Substitutions in a nanobody against a Pseudomonas TusC homolog

The target is the protein TusC homolog from Pseudomonas aeruginosa.

Target sequence: MSQSLLIISRQSPWSGPSAREALDIALAGGAFDLPVGMLFLDDGAFQLAPGQHPAHLQQKDLQANLQALPMFGVDDLYVSARSLRERGLAEERLALAVEVLDDQALRDLLQRYDQVITL

Starting nanobody, numbered sequentially along the chain: EVQLLESGGGEVQPGGSLRLSCAASGFTVSDYIMSWYRQAPGKQREWVSTINPDGRLRYAESVKGRFTISRDNAKNTLYLQMSSLRAEDTAVYYCAAADDRGLLDILRGGAVEIYWGQGTLVTVKP

The two are predicted to dock like this:
């Protein structure tokens, strides 16, 4: 009997490996048919920006692989409304289809998963 | 060398049907996770459907009951049978493939490699 896992991704694409590591864990979880969801929180919301970020990057590679999440069976995708607002990111211009959650919905989300990890 | 070539797009009336094909070479379609994506003008590319190596099928909610993904292993070809087409289905449709062994690459710190076709245009008239 599989337990559900929520992965909270909190780091920007340019602040080290955590954004990529969270993505890789989600893809692996989906490949093993685990019920996996992914929440973009704090600076993690920048992973969803429409590609107008500083040059160095592997950001384009990251967003291409983020779009593969449903291919691997990970389609429960969420972002914090407050995190978007604090960073000037418009929900209608995000690079990935995600459910936007206010703080109450975010607290409710955390209760729906058997395990939660944060990167 | 992995190659994916989509075909079967065209113009169709609302309510009509089309079958898209994706001829694969350089790998065996039944060994890979195979998907269809689509991109409407001015929109982000969105997932449509997946068939896993074990034969499990998944569909985006917007296409459930109208689209059917399948494969023909003898022809090494992926299909998307589309019916009850609507104007909102107008898009370039892309075939995508990922090696089922990509998990080992992730565990070793590598990247999952996803192969994309060039796309085929489906236009549903207003």
């Amino acid at each position: 009997m599989s337990q559900s896992l929520l992965i909270i991704s909190r780091q920007s694409p340019w602040s080290g490996p955590s954004a990529r590591e969270a993505l890789d864990i989600a893809l692996a979880g989906g490949a093993f048919d685990l019920p996996v969801g992914m929440l973009f929180l704090d600076d993690g919301a920048f992973q969803l920006a429409p590609g107008q970020h500083p040059a160095h990057l592997q950001q384009k590679d990251l967003q291409a692989n983020l779009q593969a999440l449903p291919m691997f069976g990970v389609d429960d995708l969420y972002v914090s409304a407050r995190s978007l607002r604090e960073r000037g990111l418009a929900e209608e211009r995000l690079a990935l289809a995600v459910e936007v959650l206010d703080d109450q919905a975010l607290r409710d989300l955390l209760q729906r998963y058997d395990q939660v990890i944060t990167l | 060398e992995v190659q994916l070539l989509e075909s079967g797009g065209g113009e169709v009336q609302p309510g009509g049907s089309l079958r898209l094909s994706c001829a694969a070479s350089g790998f065996t379609v039944s060994d890979y996770i195979m998907s269809w994506y689509r991109q409407a003008p001015g929109k982000q590319r969105e997932w449509v459907s997946t068939i896993n190596p074990d034969g499990r099928l998944r569909y985006a909610e917007s296409v459930k009951g109208r689209f059917t993904i399948s494969r023909d292993n003898a022809k090494n070809t992926l299909y998307l049978q589309m019916s009850s087409l609507r104007a909102e289905d107008t898009a370039v449709y892309y075939c995508a493939a990922a090696d089922d062994r990509g998990l080992l690459d992730i565990l070793r710190g590598g990247a999952v490699e996803i192969y994309w076709g060039q796309g085929t245009l489906v236009t549903v008239k207003p």

Every structure here, and every verdict on whether binding rises, falls or holds steady, is computed rather than measured.

Q: What happens when the binder's arginine 56, in CDR2, changes to lysine?

A: Predicted binding is about the same, so the starting design remains the running best. Lys56 forms a salt bridge with the target's Asp33, just as Arg56 does, which suggests that either positive side chain serves.

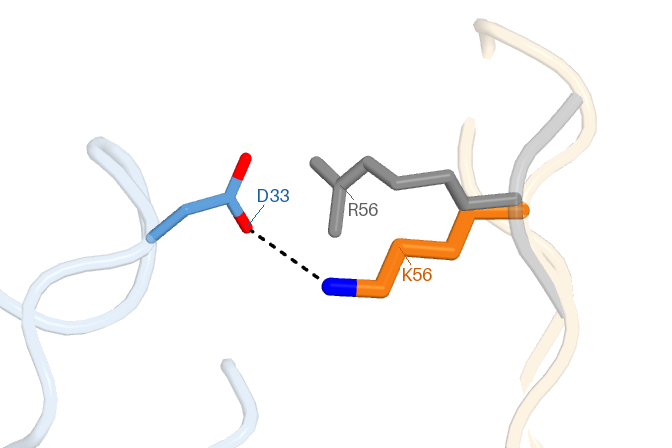
Arginine 56 to lysine beside target Asp33, with the old side chain in gray, the new one in orange and the target residue in blue. Here and below, any dashes link polar atoms that lie close in one sampled model; only those that persist from model to model count as bonds in the text.

Q: What about asparagine 52 to lysine in CDR2, with alanine 98 to valine and arginine 101 to leucine in CDR3?

A: This is a slight predicted gain, and it becomes the running best. Asn52 has no lasting contact, whereas Lys52 forms a salt bridge with target Asp33. Ala98 rests against target Phe72, and the larger valine reaches Met71 as well, covering more hydrophobic surface. Neither residue at 101 steadily touches the target. This step alone cannot say which substitution helps.

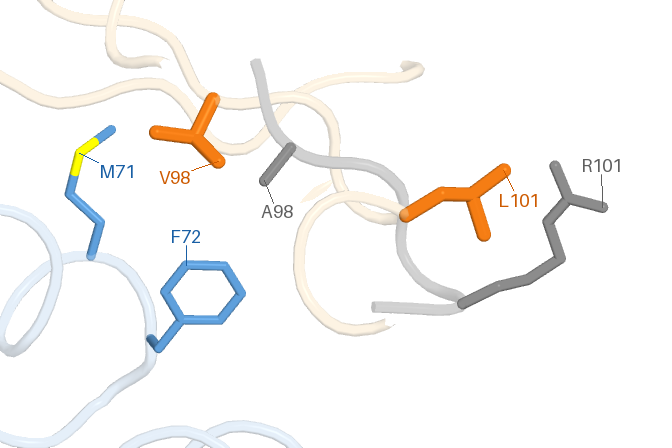
Alanine 98 to valine and arginine 101 to leucine, with target Met71 and Phe72.

Q: How does valine 112 to tyrosine, in CDR3, fare?

A: It is predicted to bind far worse and is dropped. Val112 lies against target Asn65 and hydrogen-bonds to it through the binder's backbone. Tyr112 also bonds to Asn65 and reaches target Leu27, but the binder shifts, and its Ile106 loses Leu27 while its Gly109 loses a hydrogen bond to target Arg20. The ring may be too bulky to fit without displacing its neighbors.

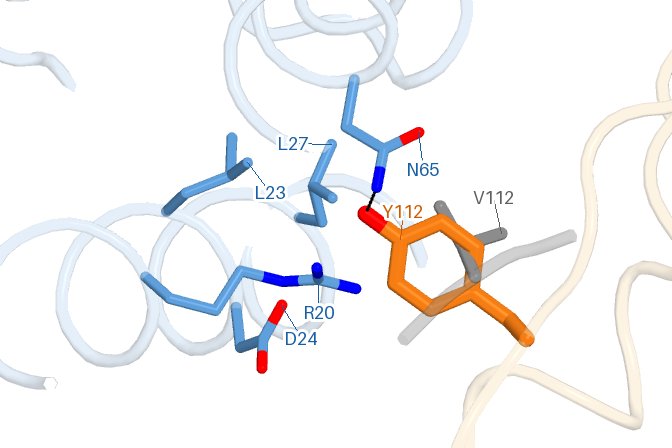
Valine 112 to tyrosine near target Arg20, Leu27 and Asn65, with the old binder laid onto the new pose.

Q: What does arginine 58 to lysine do in CDR2?

A: Predicted binding holds level, and the running best keeps arginine. Both side chains form a salt bridge with target Asp75, while the hydrogen bond to the target's backbone moves from Pro70 to Gly73. A long, positive side chain of either kind appears to suit this spot.

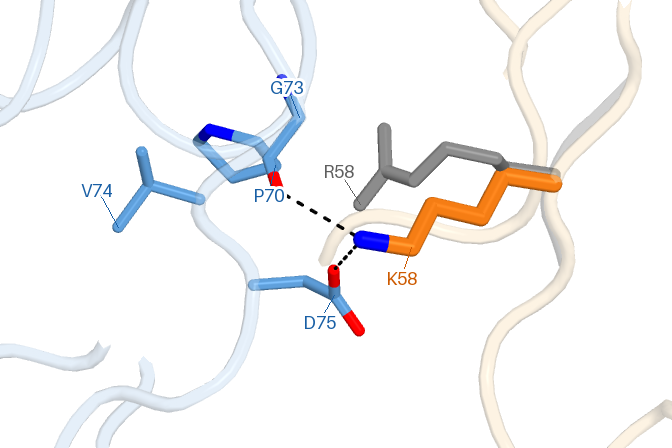
Arginine 58 to lysine, with target Pro70, Gly73, Val74 and Asp75.

Q: And isoleucine 33 to tryptophan, in CDR1?

A: The model sees little difference, so the binder's Ile33 stays. Tryptophan keeps the packing against target Met71 and Phe72 and adds Ala31. There seems to be room for a large hydrophobic group, though losses elsewhere, including the contact between binder Ile106 and target Leu27, may offset the extra surface.

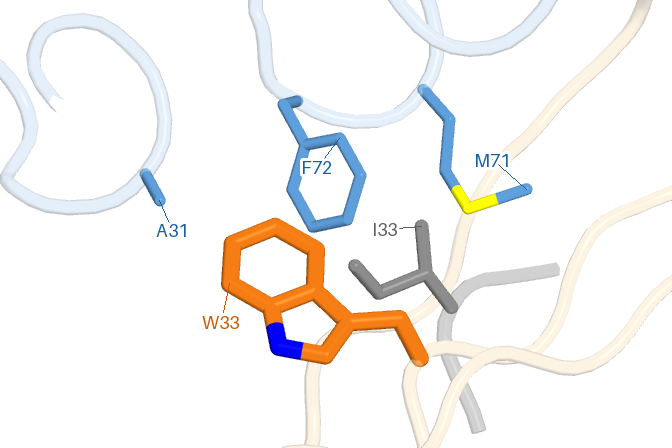
Isoleucine 33 to tryptophan, with target Ala31, Met71 and Phe72.

Q: What comes of combining isoleucine 33 to methionine, valine 98 to tyrosine and valine 112 to glutamine?

A: Predicted binding is weaker, and none is kept. Met33 and Tyr98 still cover target Met71 and Phe72, and the tyrosine adds packing on target Ala68 and a hydrogen bond to Asn65. Gln112, however, only grazes target Ala64 and Asn65, giving up valine's packing and backbone hydrogen bond. Crowding at 98 or the looser fit at 112 could be responsible.

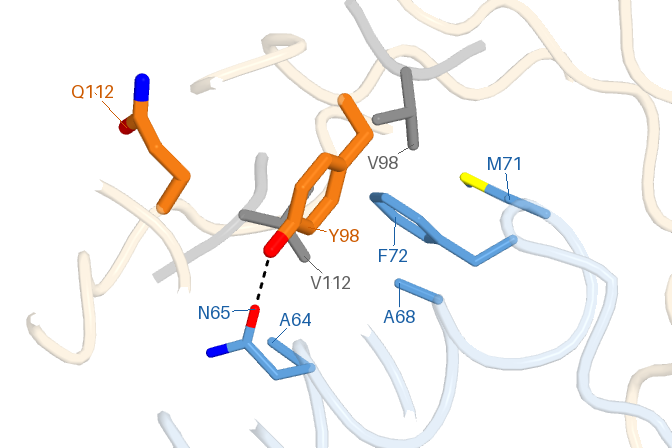
Valine 98 to tyrosine and valine 112 to glutamine, with target Asn65, Ala68, Met71 and Phe72.

Q: What if aspartate 31 to serine, in CDR1, accompanies lysine 52 to asparagine?

A: The pair is predicted to bind about as well as the running best, which stands. Binder position 31 has no stable contact either way. Asn52 gives up the salt bridge to target Asp33 and merely brushes Met71, a hint that this bridge contributes little.

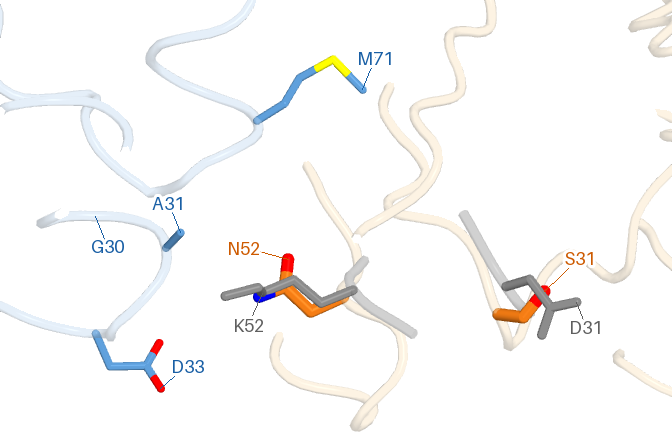
Lysine 52 to asparagine and aspartate 31 to serine, with target Ala31, Asp33 and Met71.

Q: How does lysine 52 to histidine do on its own?

A: Predicted binding is essentially unchanged, and Lys52 stays. Histidine also loses the bridge to target Asp33 and makes only glancing contact with Met71. This single substitution suggests the bridge is dispensable, perhaps because the binder's Arg56 already pairs with that aspartate.

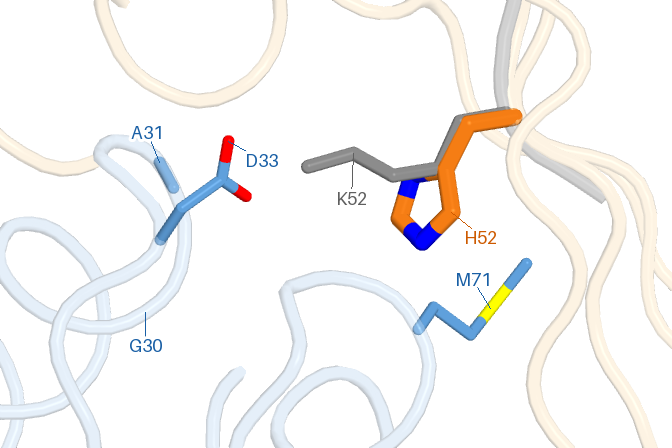
Lysine 52 to histidine, with target Gly30, Ala31, Asp33 and Met71.

Q: What follows from aspartate 100 to methionine, glycine 109 to glutamate and alanine 111 to serine, all in CDR3?

A: The result is a predicted loss, and the set is discarded. Position 100 makes no steady contact before or after. Ala111 only skims target Asn65, while Ser111 gains a hydrogen bond to the backbone of target Asp61. But Glu109 hardly reaches target Lys60, and the binder's backbone at 109 and 110 lets go of target Arg20. Binder Arg58 also loses its bonds to target Pro70 and Asp75. Glycine may permit a loop shape that glutamate resists, though this step does not isolate it.

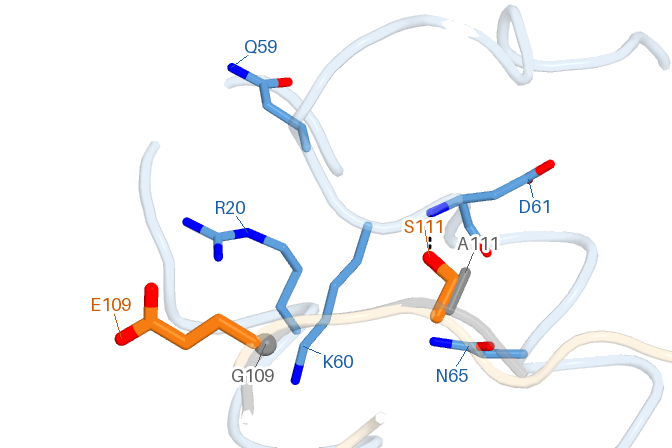
Alanine 111 to serine and glycine 109 to glutamate, with target Arg20, Lys60, Asp61 and Asn65.

Q: How about valine 98 to methionine, alanine 111 to threonine and isoleucine 114 to methionine, also in CDR3?

A: By the model, this design is less likely to bind, so the running best stands. Each new side chain touches more of the target: Met98 adds Ala68, Thr111 settles against Asp61, and Met114 adds Met71 to its contacts with Gln67 and Ala68. Meanwhile binder Ile33 loses target Phe72, and binder Gly109 loses its bond to target Arg20. Two long, flexible methionines may crowd a patch that the shorter branched residues already fill.

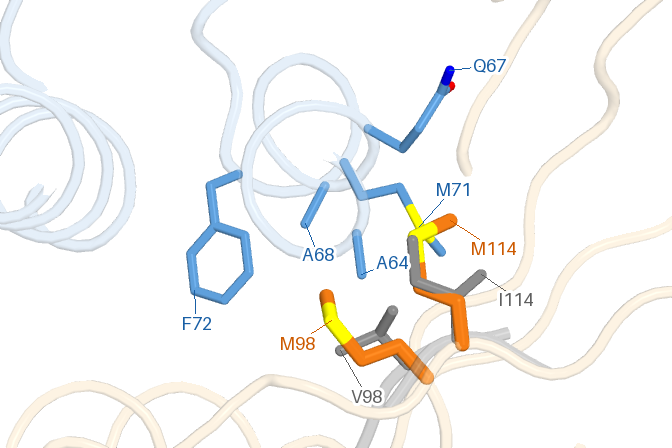
Isoleucine 114 to methionine and valine 98 to methionine, with target Gln67, Ala68, Met71 and Phe72.

Q: What does lysine 52 to tyrosine bring?

A: It is a predicted tie, and lysine is retained. Tyrosine trades the salt bridge with target Asp33 for packing on target Met71 and a hydrogen bond to that residue's backbone. Position 52 appears to tolerate quite different chemistries.

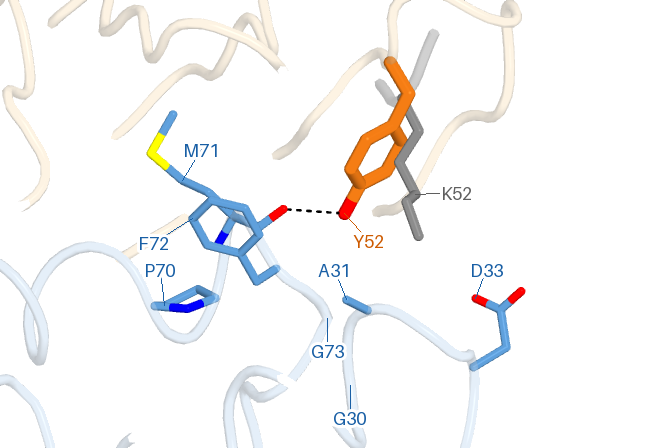
Lysine 52 to tyrosine, with target Asp33, Pro70, Met71 and Phe72.

Q: What happens with threonine 50 to alanine in CDR2, plus alanine 96 to leucine and valine 98 to isoleucine in CDR3?

A: Predicted binding is far weaker, and all three are dropped. In the running best, Thr50 and Ala96 lightly touch target Met71, and Val98 packs against it and Phe72. The variant cannot be placed on the target with confidence, so its contacts are unknown. One possibility is that enlarging 96 and 98 together leaves too little room for Met71.

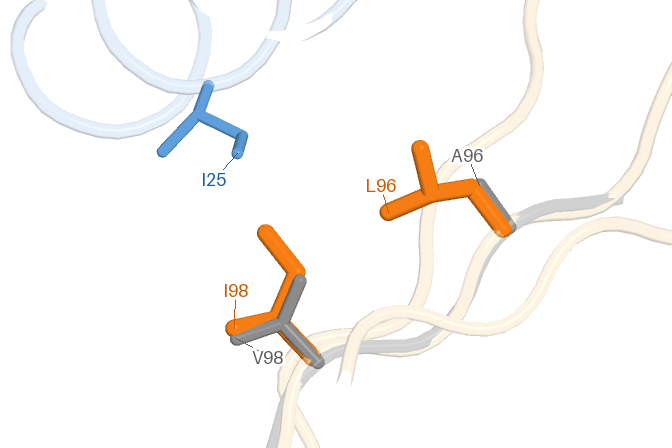
Valine 98 to isoleucine and alanine 96 to leucine, with target Ile25 and the old binder laid onto the new pose.

Q: How do leucine 103 to proline and leucine 104 to glutamate fare in CDR3?

A: The pair is predicted to bind better and becomes the running best. Leu103 leans on target Leu27, whereas Pro103 lies against Ala28, Ala31 and Phe32 on the same helix. Binder Ile106 gains target Ala28 and Phe72, and binder Leu107 also reaches Ala28. This hydrophobic packing seems to outweigh the loop's lost backbone hydrogen bonds to target Arg20 and Asn65. Proline may steady the loop, and glutamate may suit position 104, which has no regular target contact, but their effects cannot be separated.

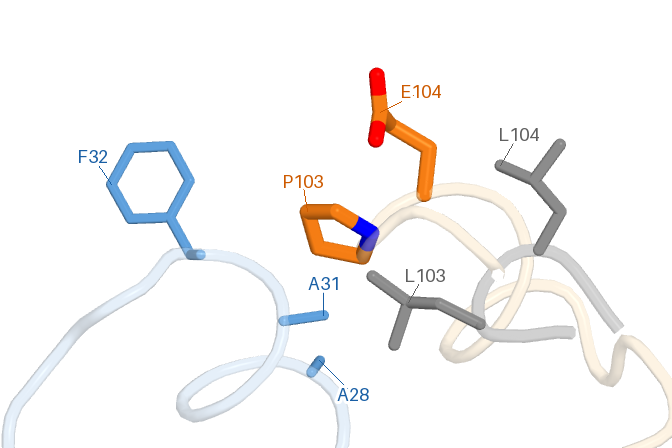
Leucine 103 to proline and leucine 104 to glutamate, with target Ala28, Ala31 and Phe32 and the old binder laid onto the new pose.

Q: What does arginine 56 to lysine do in this new background?

A: Once more, predicted binding barely moves, and Arg56 stays. The salt bridge to target Asp33 survives the swap. Elsewhere, binder Gly110 gains a backbone hydrogen bond to target Lys60, while binder Asp54 comes close to the similarly negative Asp33.

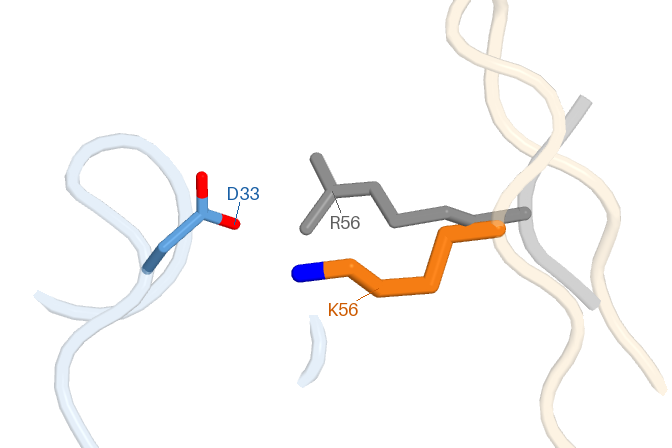
Arginine 56 to lysine, with target Asp33.

Q: What about alanine 97 to valine with valine 112 to serine, both in CDR3?

A: The model rates this about equal, and neither is carried forward. Either residue at 97 scarcely touches target Met71. Ser112 gives up valine's packing on target Leu27 for faint contact with Arg20, Asn65 and Ala68. In this background, hydrophobic contact from 112 appears optional.

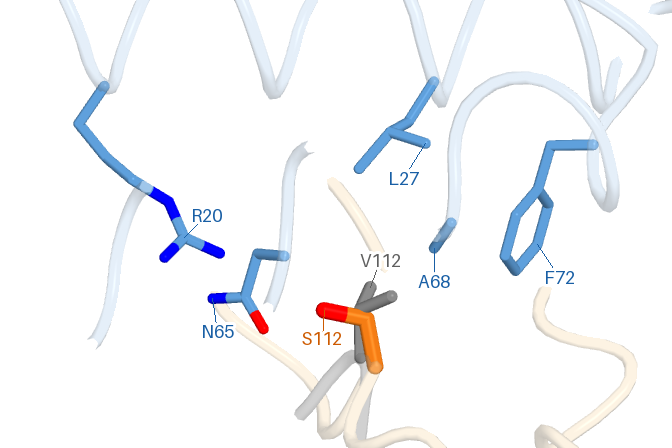
Valine 112 to serine, with target Arg20, Leu27, Asn65 and Ala68.

Q: What is the effect of leucine 101 to arginine together with proline 103 to arginine?

A: It is a large predicted loss, and the running best is unchanged. Leu101 brushes target Ala31 and Phe72, while Arg101 finds no steady partner. Arg103 keeps target Ala31 and Phe32 but loses Ala28. Binder Leu107 loses Ala28 too, and binder Ile106 leaves target Asp24. A long, charged side chain probably suits this hydrophobic helix face poorly, although either arginine could contribute.

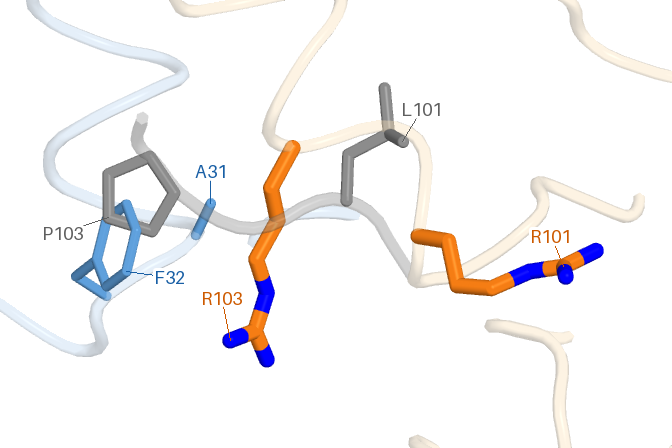
Proline 103 to arginine and leucine 101 to arginine, with target Ala31 and Phe32 and the old binder laid onto the new pose.

Q: How does valine 98 to leucine do alone?

A: It is predicted to bind worse, so valine stays. Leucine meets the same target residues, Met71 and Phe72, but the binder's nearby Ala96 no longer packs against Met71. One extra carbon and a different branch point seem enough to disturb the fit. That agrees with the predicted losses in the combined steps that put tyrosine, methionine or isoleucine here.

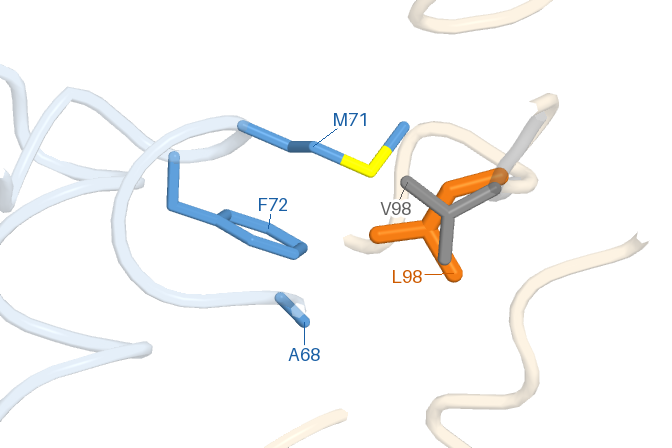
Valine 98 to leucine, with target Ala68, Met71 and Phe72.

Q: And aspartate 99 to glutamate, next door in CDR3?

A: Predicted binding is slightly stronger, making this the running best. Both side chains are negative and only graze target Phe72, so the contacts do not explain the difference.

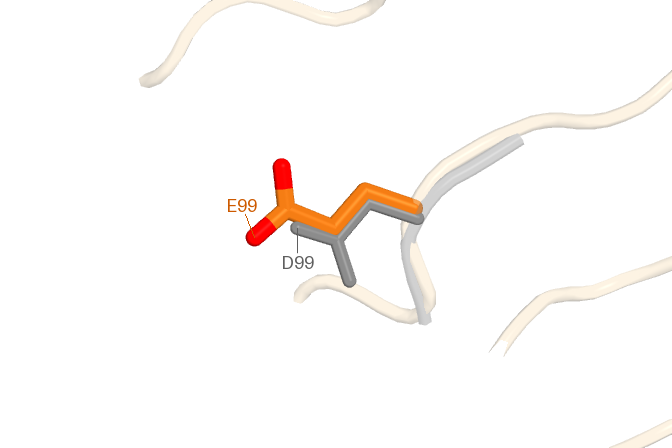
Aspartate 99 to glutamate, with no target residue close enough to be drawn.

Q: What comes of arginine 58 to glycine paired with isoleucine 114 to tyrosine?

A: The design is far less likely to bind, by the model, and is set aside. No reliable binding pose emerges, so only the old contacts offer clues. Arg58 bonds to the backbone of target Pro70, lies against Gly73 and pairs with Asp75, all through a side chain that glycine lacks. Ile114 fits against target Gln67, Ala68 and Met71, where a tyrosine ring may be too large. Either change, or both, could be the cause.

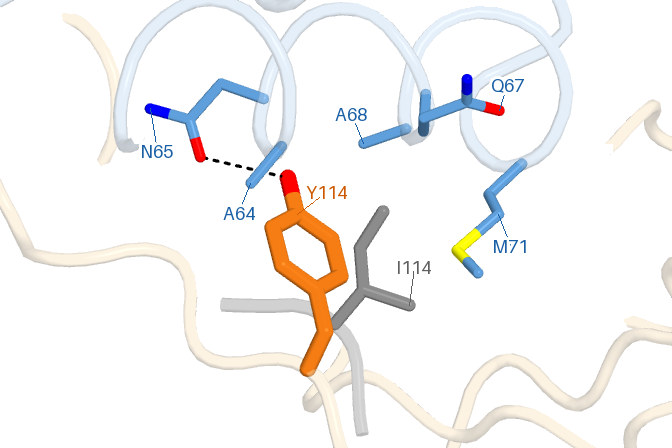
Isoleucine 114 to tyrosine, with target Gln67, Ala68 and Met71.

The best design overall carries asparagine 52 to lysine, alanine 98 to valine, aspartate 99 to glutamate, arginine 101 to leucine, leucine 103 to proline and leucine 104 to glutamate. It is predicted to bind far better than the starting nanobody, and its interface is modelled with confidence.

Final sequence: EVQLLESGGGEVQPGGSLRLSCAASGFTVSDYIMSWYRQAPGKQREWVSTIKPDGRLRYAESVKGRFTISRDNAKNTLYLQMSSLRAEDTAVYYCAAVEDLGPEDILRGGAVEIYWGQGTLVTVKP

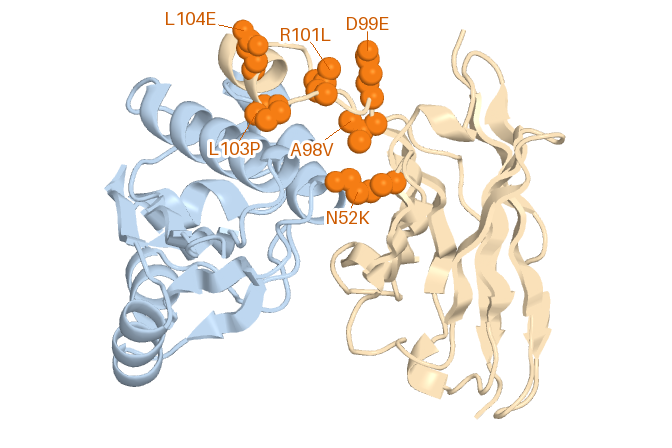
The whole final complex, with the target in pale blue, the binder in pale orange and the side chains that differ from the start as orange spheres.

The predictions favor a binder that fits closely around the target's Met71 and Phe72. Binder Ile33, Ser35, Tyr37, Ala96, Val98 and Ile114 surround that patch, with framework Trp47 against target Pro70 alongside. Position 98 does best with a compact hydrophobic residue such as valine, while binder position 33 also accepts tryptophan. On the target helix spanning Asp24 to Phe32, the model favors nonpolar packing from binder Pro103, Ile106 and Leu107.

At the edge, positive side chains at binder positions 56 and 58 pair with target Asp33 and Asp75, and arginine and lysine do about equally well. Position 52 is permissive, and glutamate has a slight, unexplained predicted advantage at 99.

The predictions argue against residues larger than valine at 98 and against tyrosine at 112. From combined steps only, they also caution against extra bulk at 96 or 114, arginines at 101 and 103, replacing Gly109, and removing the side chain at 58. Several variants add contacts and still lose predicted binding, so what the model seems to favor on this target is a side chain that fits without disturbing its neighbors.